Q: The target is a cytoplasmic protein with this sequence: MNIHKIASHLNGLGDLSQTGFQFDCYPIDGDVEVLQVNIVGREEIPVFVSVTDNQVLCISYLWGEDEVNQTRRAQMFETMLELNIPMPLSSFAKIDDKYVVYGALSVQSSMEEIEQELAVLSDNCLEVIDELAEFLN

The starting minibinder is: MKLEEVYERMRKSIRRLFPEGSEKYRAADRLLREVYQEMVEAGSDDVIEFGELFNEIVREVQAER

Predicted structure:
């Protein structure tokens, strides 16, 4: 399992897509290999995919700390913790000053399972951006 | 969150994940409703179990039967 195999599969889906989505994937050079996955029509919410020895990790960035209404911040945290249960296959997290939705898969996952995870994660992001907008400036 | 509120949020997720009117939408909606009804009848408020069952529903329906 590596990001190049993931990119090759996703870029080549066409009619074979099980989710109905089309993907544009861009490897990002750096200390750790990361794949930027754009879903066609949702390029504002890219998904970043990395592969370790144990996991395929998928992350989308939602908003920064500077976008949060500070008088509502504690309520936003409680809501995020509660939503981690009904939000399927994804979870909220905070990385530095960014709030994210992420999901993790086994490195033994099929390419179809990875495609499905990306689709669910993207839909979760759209839903939570709408629902949590009240906590933002 | 109360069990009913969790259920309503899960229904919203299904509508985003699966096109309304599709076989996948109908399958996911039916399975989720059955789980919810069983939990209500049992007097359960175990939202963690509900979340685990919901993840199973989403995985099974997405995997294409």
């Amino acid at each position: 399992m590596n990001i190049h195999k993931i990119a090759s599969h996703l870029n080549g889906l066409g009619d074979l897509s099980q989710t109905g989505f089309q993907f544009d994937c861009y490897p990002i050079d750096g200390d750790v290999e990361v794949l930027q996955v754009n879903i066609v029509g949702r390029e504002e919410i890219p998904v970043f995919v990395s592969v370790t020895d144990n996991q395929v990790l998928c992350i989308s960035y939602l908003w920064g700390e500077d976008e949060v209404n500070q008088t509502r911040r504690a309520q936003m945290f409680e809501t995020m913790l509660e939503l981690n249960i009904p939000m399927p296959l994804s979870s909220f997290a905070k990385i530095d000053d960014k709030y994210v939705v992420y999901g993790a898969l086994s490195v033994q996952s099929s390419m179809e399972e990875i495609e499905q995870e990306l689709a669910v994660l993207s839909d979760n992001c759209l839903e939570v951006i709408d629902e949590l907008a009240e906590f933002l400036n | 969150m109360k069990l009913e509120e969790v259920y309503e949020r899960m229904r919203k997720s299904i509508r985003r994940l699966f096109p309304e009117g599709s076989e996948k939408y109908r399958a996911a909606d039916r399975l989720l409703r059955e789980v919810y009804q069983e939990m209500v009848e049992a007097g359960s408020d175990d939202v963690i179990e509900f979340g685990e069952l919901f993840n199973e529903i989403v995985r099974e329906v997405q995997a294409e039967r």

How does it sit on the target?

A: The predictions give this helical binder no reliable placement. All structures and binding changes here are computed, and none has been checked by measurement.

Q: What happens to affinity when R16Y is introduced into the binder?

A: Predicted affinity falls. With either arginine or tyrosine at this helix 1 position, the binder's placement is uncertain, so contacts cannot explain why. The starting design remains the current lead.

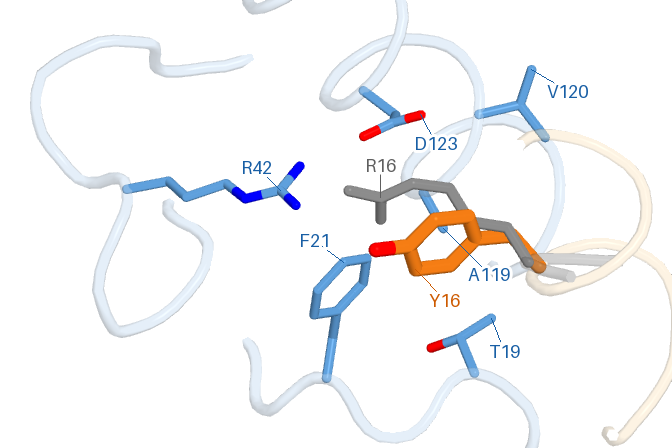
R16Y near target Thr19, Val120 and Asp123, with the old binder overlaid on the new pose (old side chain gray, new orange, target residues blue). The close-ups each come from a single predicted structure, whose polar contacts are dashed; the discussion ignores those that don't recur across predictions.

Q: Is the R9M design a stronger binder than the current lead, or a weaker one?

A: Neither; it is predicted to bind about equally. The binder's Met9, in helix 1, is modelled against target Leu83 and Pro86, but this nonpolar contact brings no clear gain, and the mutation is dropped.

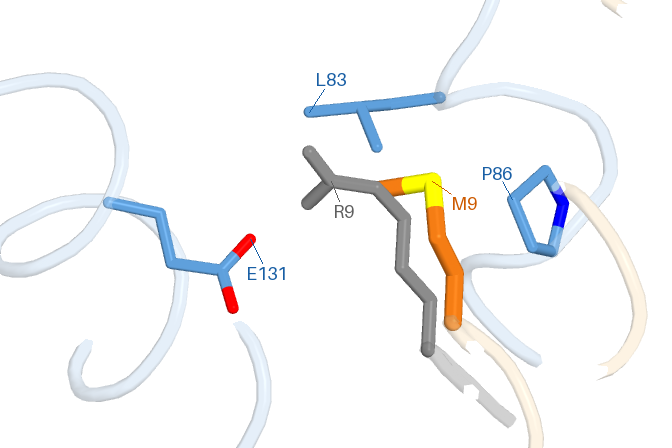
R9M beside target Leu83, Pro86 and Glu131.

Q: Is G51K with Q62F an upgrade?

A: Yes, a large predicted upgrade, and the new lead. With these helix 3 mutations, the binder takes a defined position. Its Lys51 rests against target Ile85 and hydrogen-bonds to the backbone of Asn84, Ile85 and Met87, whose carbonyls suit a positive amine. Binder Phe62 covers target Thr19, Gln116 and Val120. This design alone cannot divide the credit.

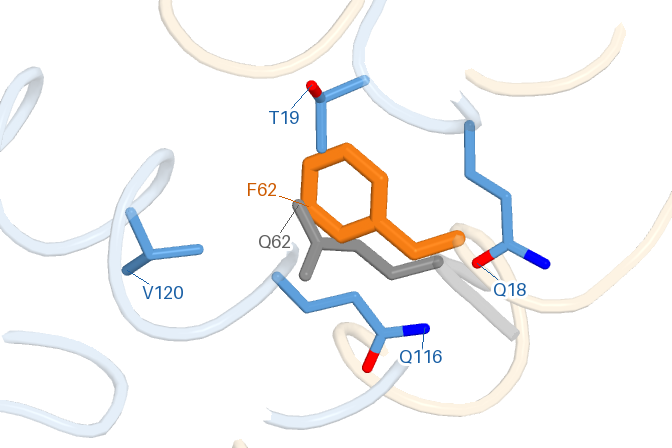
Q62F among target Gln18, Thr19, Gln116 and Val120.

Q: Does R9E leave affinity intact?

A: Predicted affinity actually increases, so R9E is kept. Both side chains touch target Leu83 and Pro86, but glutamate gives up a salt bridge to Glu131 and sits near the negative charges of Glu127 and Glu131. Binder Lys12 also leaves target Glu127. A new contact between binder Val6 and target Pro86 may compensate; the charges do not explain the gain.

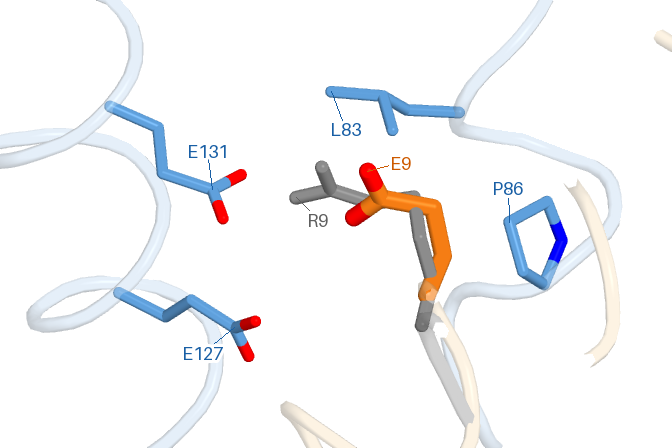
R9E near target Leu83, Pro86, Glu127 and Glu131.

Q: Does R16K with L17F do anything to binding?

A: Yes, it weakens predicted binding, and the lead stands. In helix 1, Lys16 keeps arginine's salt bridge to target Asp130, while Phe17 adds target Pro88 and Asn124 to leucine's contacts with Val120 and Asp123. However, binder Ser13 leaves target Pro88, and binder Arg59 loses its bonds to target Glu113 and Glu117. The pair may disturb the wider fit.

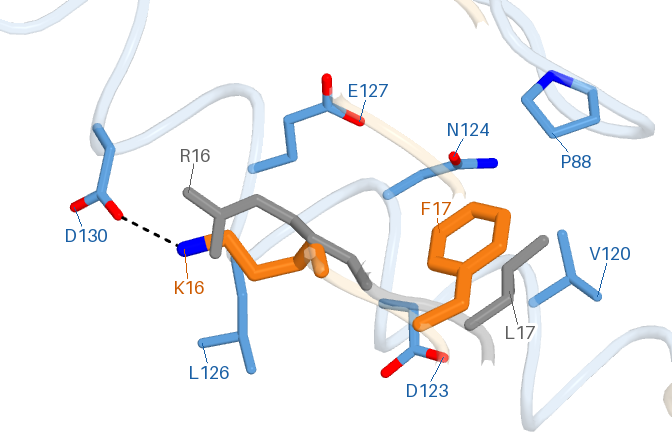
R16K and L17F near target Pro88, Val120, Asp123, Glu127 and Asp130.

Q: What happens to affinity with E9T?

A: It is predicted to fall, so binder Glu9 stays. Threonine removes the close approach of like charges and still meets target Pro86, but loses Leu83. Arginine, methionine and glutamate all reach that leucine, suggesting that length helps here.

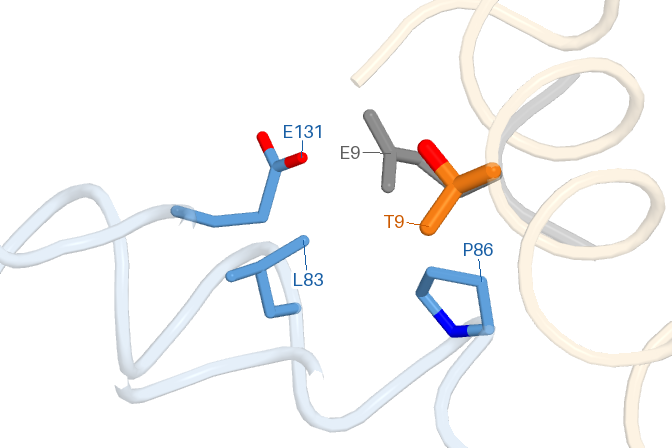
E9T beside target Leu83, Pro86 and Glu131.

Q: Does R59T make a stronger binder or a weaker one?

A: A far weaker one in the predictions, and it is discarded. Arg59, in binder helix 3, lies against target Leu89 and Glu113, hydrogen-bonds to Gln116 and the Glu113 backbone, and forms a salt bridge with Glu117. Short, neutral threonine probably cannot span that network, and the binder's placement becomes uncertain.

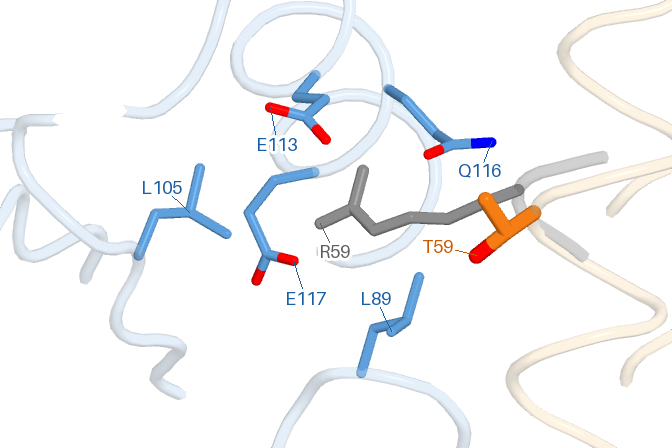
R59T near target Leu89, Glu113, Gln116 and Glu117.

Q: Is V6A an upgrade over the current lead?

A: No, it is a predicted downgrade. Val6, in binder helix 1, nestles against target Ile85 and Pro86, which alanine only grazes. New contacts elsewhere, including binder Phe54 with target Pro86, apparently cannot make up for this. Valine stays.

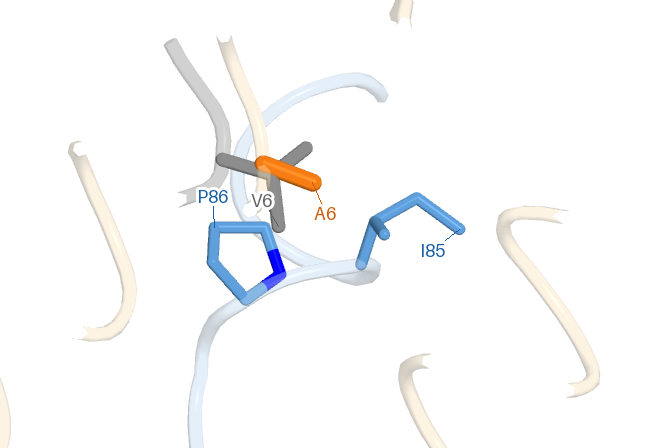
V6A beside target Ile85 and Pro86.

Q: Does reverting with F62Q leave affinity intact?

A: No, predicted affinity drops. Glutamine retains target Gln116 but loses Thr19 and Val120, and binder Arg59 loses its hydrogen bonds to target Glu113 and Gln116. This isolates a contribution from binder Phe62, which is kept. Its ring may both bury surface and steady the nearby arginine.

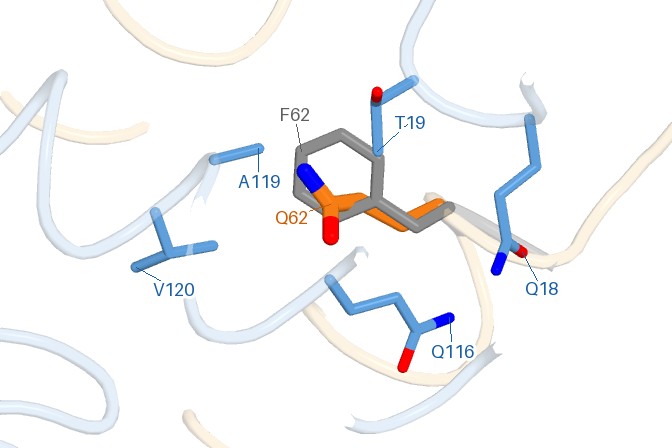
F62Q among target Thr19, Gln116 and Val120.

Q: Does K24R do anything to binding at all?

A: Yes, it strengthens predicted binding and joins the current lead. At this helix 2 position, both side chains hydrogen-bond to the backbone of target Gln18. Arginine might offer better geometry, but the contacts show no difference.

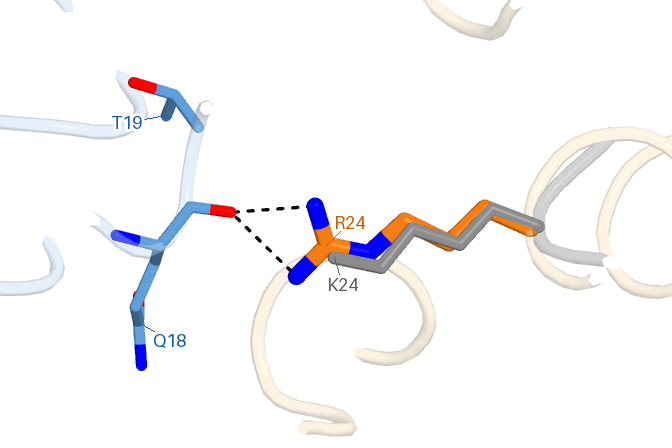
K24R beside target Gln18 and Thr19.

Q: What happens to affinity when N55D is introduced?

A: Predicted affinity falls sharply, so Asn55 stays in binder helix 3. Both residues touch target Leu89 and hydrogen-bond to its backbone. With aspartate, though, binder Lys51 loses its bond to target Asn84, and binder Arg59 fits less closely against target Gln116. The added negative charge may divert these positive neighbours.

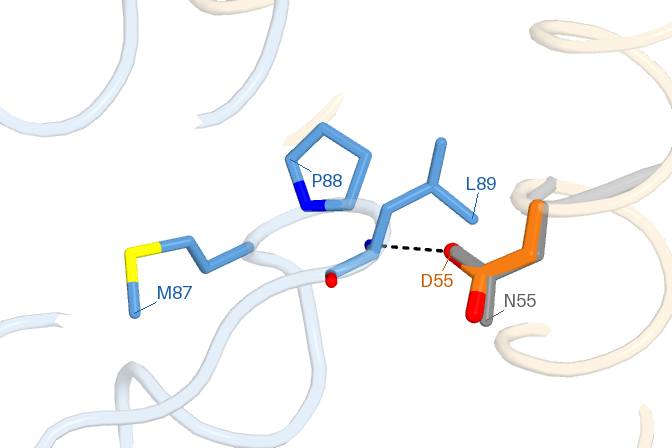
N55D beside target Met87, Pro88 and Leu89.

Q: With Arg24 now in the binder, is the V6A design stronger or weaker?

A: Weaker again, by prediction. Alanine only skims target Ile85 and Pro86, this time with no contact changes elsewhere, which suggests that valine's bulk matters. The lead is unchanged.

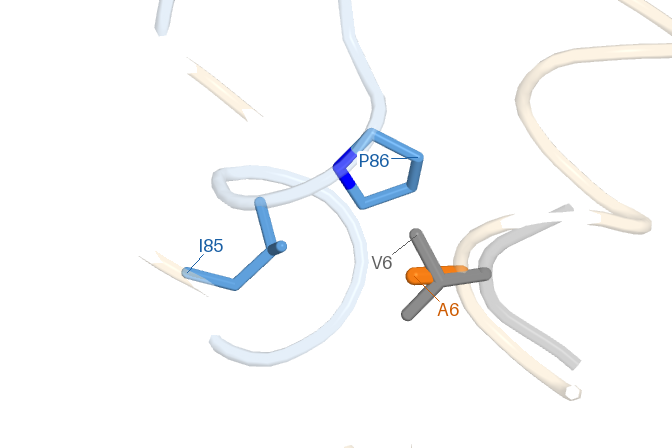
V6A next to target Ile85 and Pro86.

Q: Is V6A an upgrade when paired with V47P?

A: No, the pair is a predicted downgrade and is set aside. Binder Ala6 only brushes target Pro86, while Pro47, in binder helix 3, loses most of valine's contact with target Ile85. Since V6A is unfavorable alone, proline's own effect is unclear.

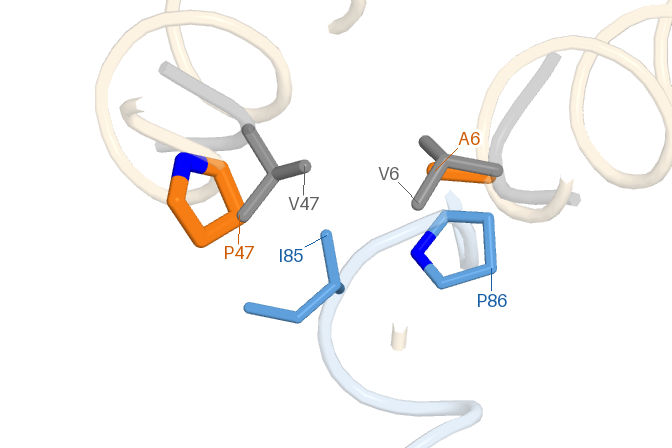
V6A and V47P around target Ile85 and Pro86.

Q: Does R16F leave affinity intact?

A: No, predicted affinity drops steeply. In the current lead, which stands, Arg16 stretches along target Asp123, Leu126 and Glu127. With phenylalanine, the binder has no dependable placement. This acidic patch probably suits a flexible, positive side chain better than a neutral ring.

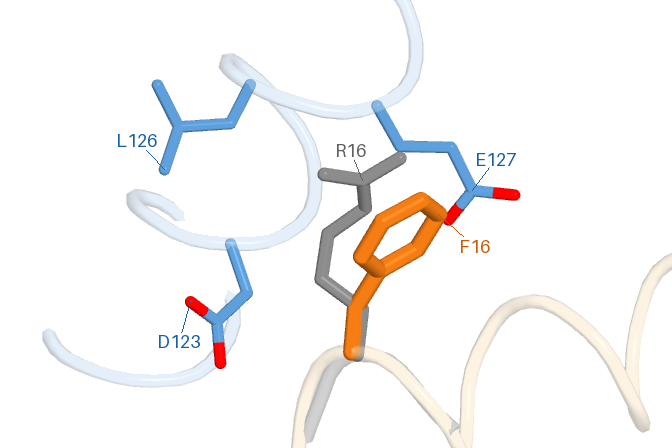
R16F overlaid on the earlier design's pose, near target Asp123, Leu126 and Glu127.

Q: Does A27L with N55D do anything to binding?

A: Yes, it weakens predicted binding, and neither mutation is kept. Position 27, in binder helix 2, makes no consistent target contact as alanine or leucine. Binder Asp55 still holds target Leu89, with the same losses at binder Lys51 and Arg59 as before. The contacts do not explain why the decline is milder than with N55D alone.

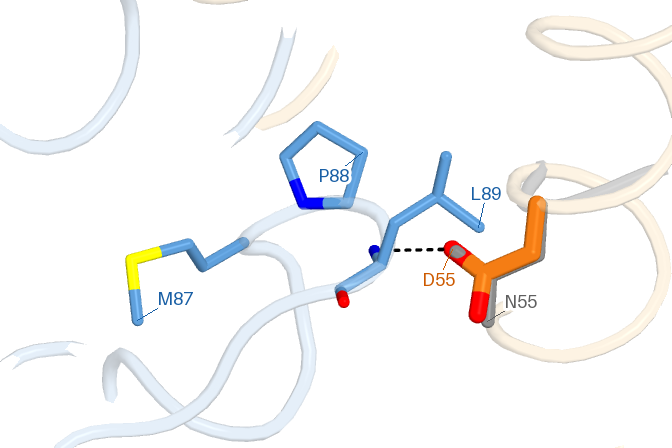
N55D next to target Met87, Pro88 and Leu89.

Q: What happens to affinity with M1Y and R16Y together?

A: It is predicted to fall, leaving the lead in place. At the binder's tip, Tyr1 meets target Glu82 and Pro86 just as methionine does. Binder Tyr16 gains a hydrogen bond to target Asn124 but loses Leu126, and the salt bridge from binder Lys12 to target Glu131 disappears. That fits a preference for arginine at position 16, though either mutation could contribute.

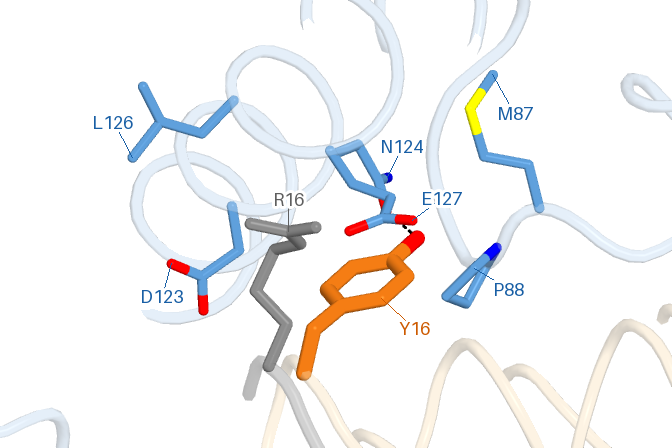
R16Y near target Asp123, Asn124, Leu126 and Glu127.

Q: Is the design with I48V and R59L stronger or weaker?

A: Far weaker in the predictions, with no settled placement, so it is dropped. In the lead's helix 3, Ile48 hardly reaches target Ile85, whereas Arg59 bonds to target Glu113, Gln116 and Glu117. Leucine's side chain cannot make those bonds. Given R59T, that is the likelier cause, though I48V is not tested alone.

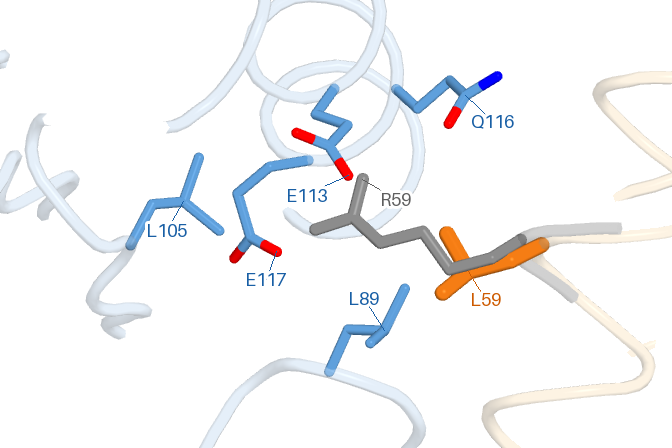
R59L near target Leu89, Glu113, Gln116 and Glu117.

Q: Which design is best overall?

A: The one carrying R9E, K24R, G51K and Q62F, which has a confidently modelled interface and is predicted to bind far better than the start. Its sequence is: MKLEEVYEEMRKSIRRLFPEGSERYRAADRLLREVYQEMVEAGSDDVIEFKELFNEIVREVFAER

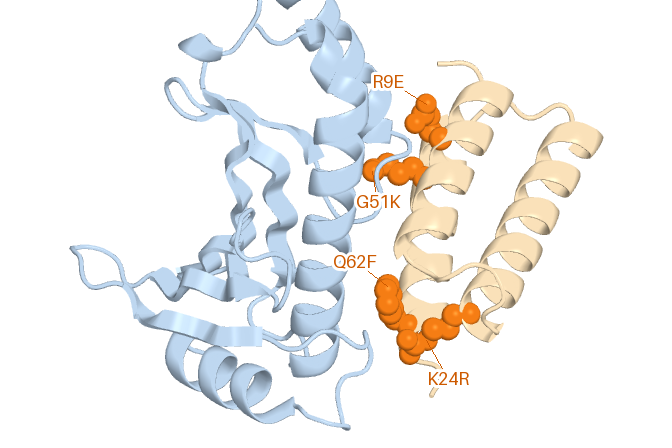
The final complex, with the target pale blue, the binder pale orange and the mutated side chains as orange spheres.

Q: What does this target want from a binder?

A: The predictions favor a helix 3 that combines polar anchors with an aromatic ring: Lys51 and neutral Asn55 bonding to the target backbone between Asn84 and Leu89, Arg59 reaching target Glu113, Gln116 and Glu117, and Phe62 covering target Thr19 and Val120. Lys51's role is inferred from its contacts, since it is never changed alone.

In helix 1, they favor valine's bulk at position 6 against target Ile85 and Pro86, glutamate over arginine or threonine at 9, and arginine at 16 along the acidic patch. In helix 2, they prefer arginine to lysine at 24. They argue against shrinking binder Val6, putting an aromatic ring at 16 or a negative charge at 55, and giving up Arg59 or Phe62.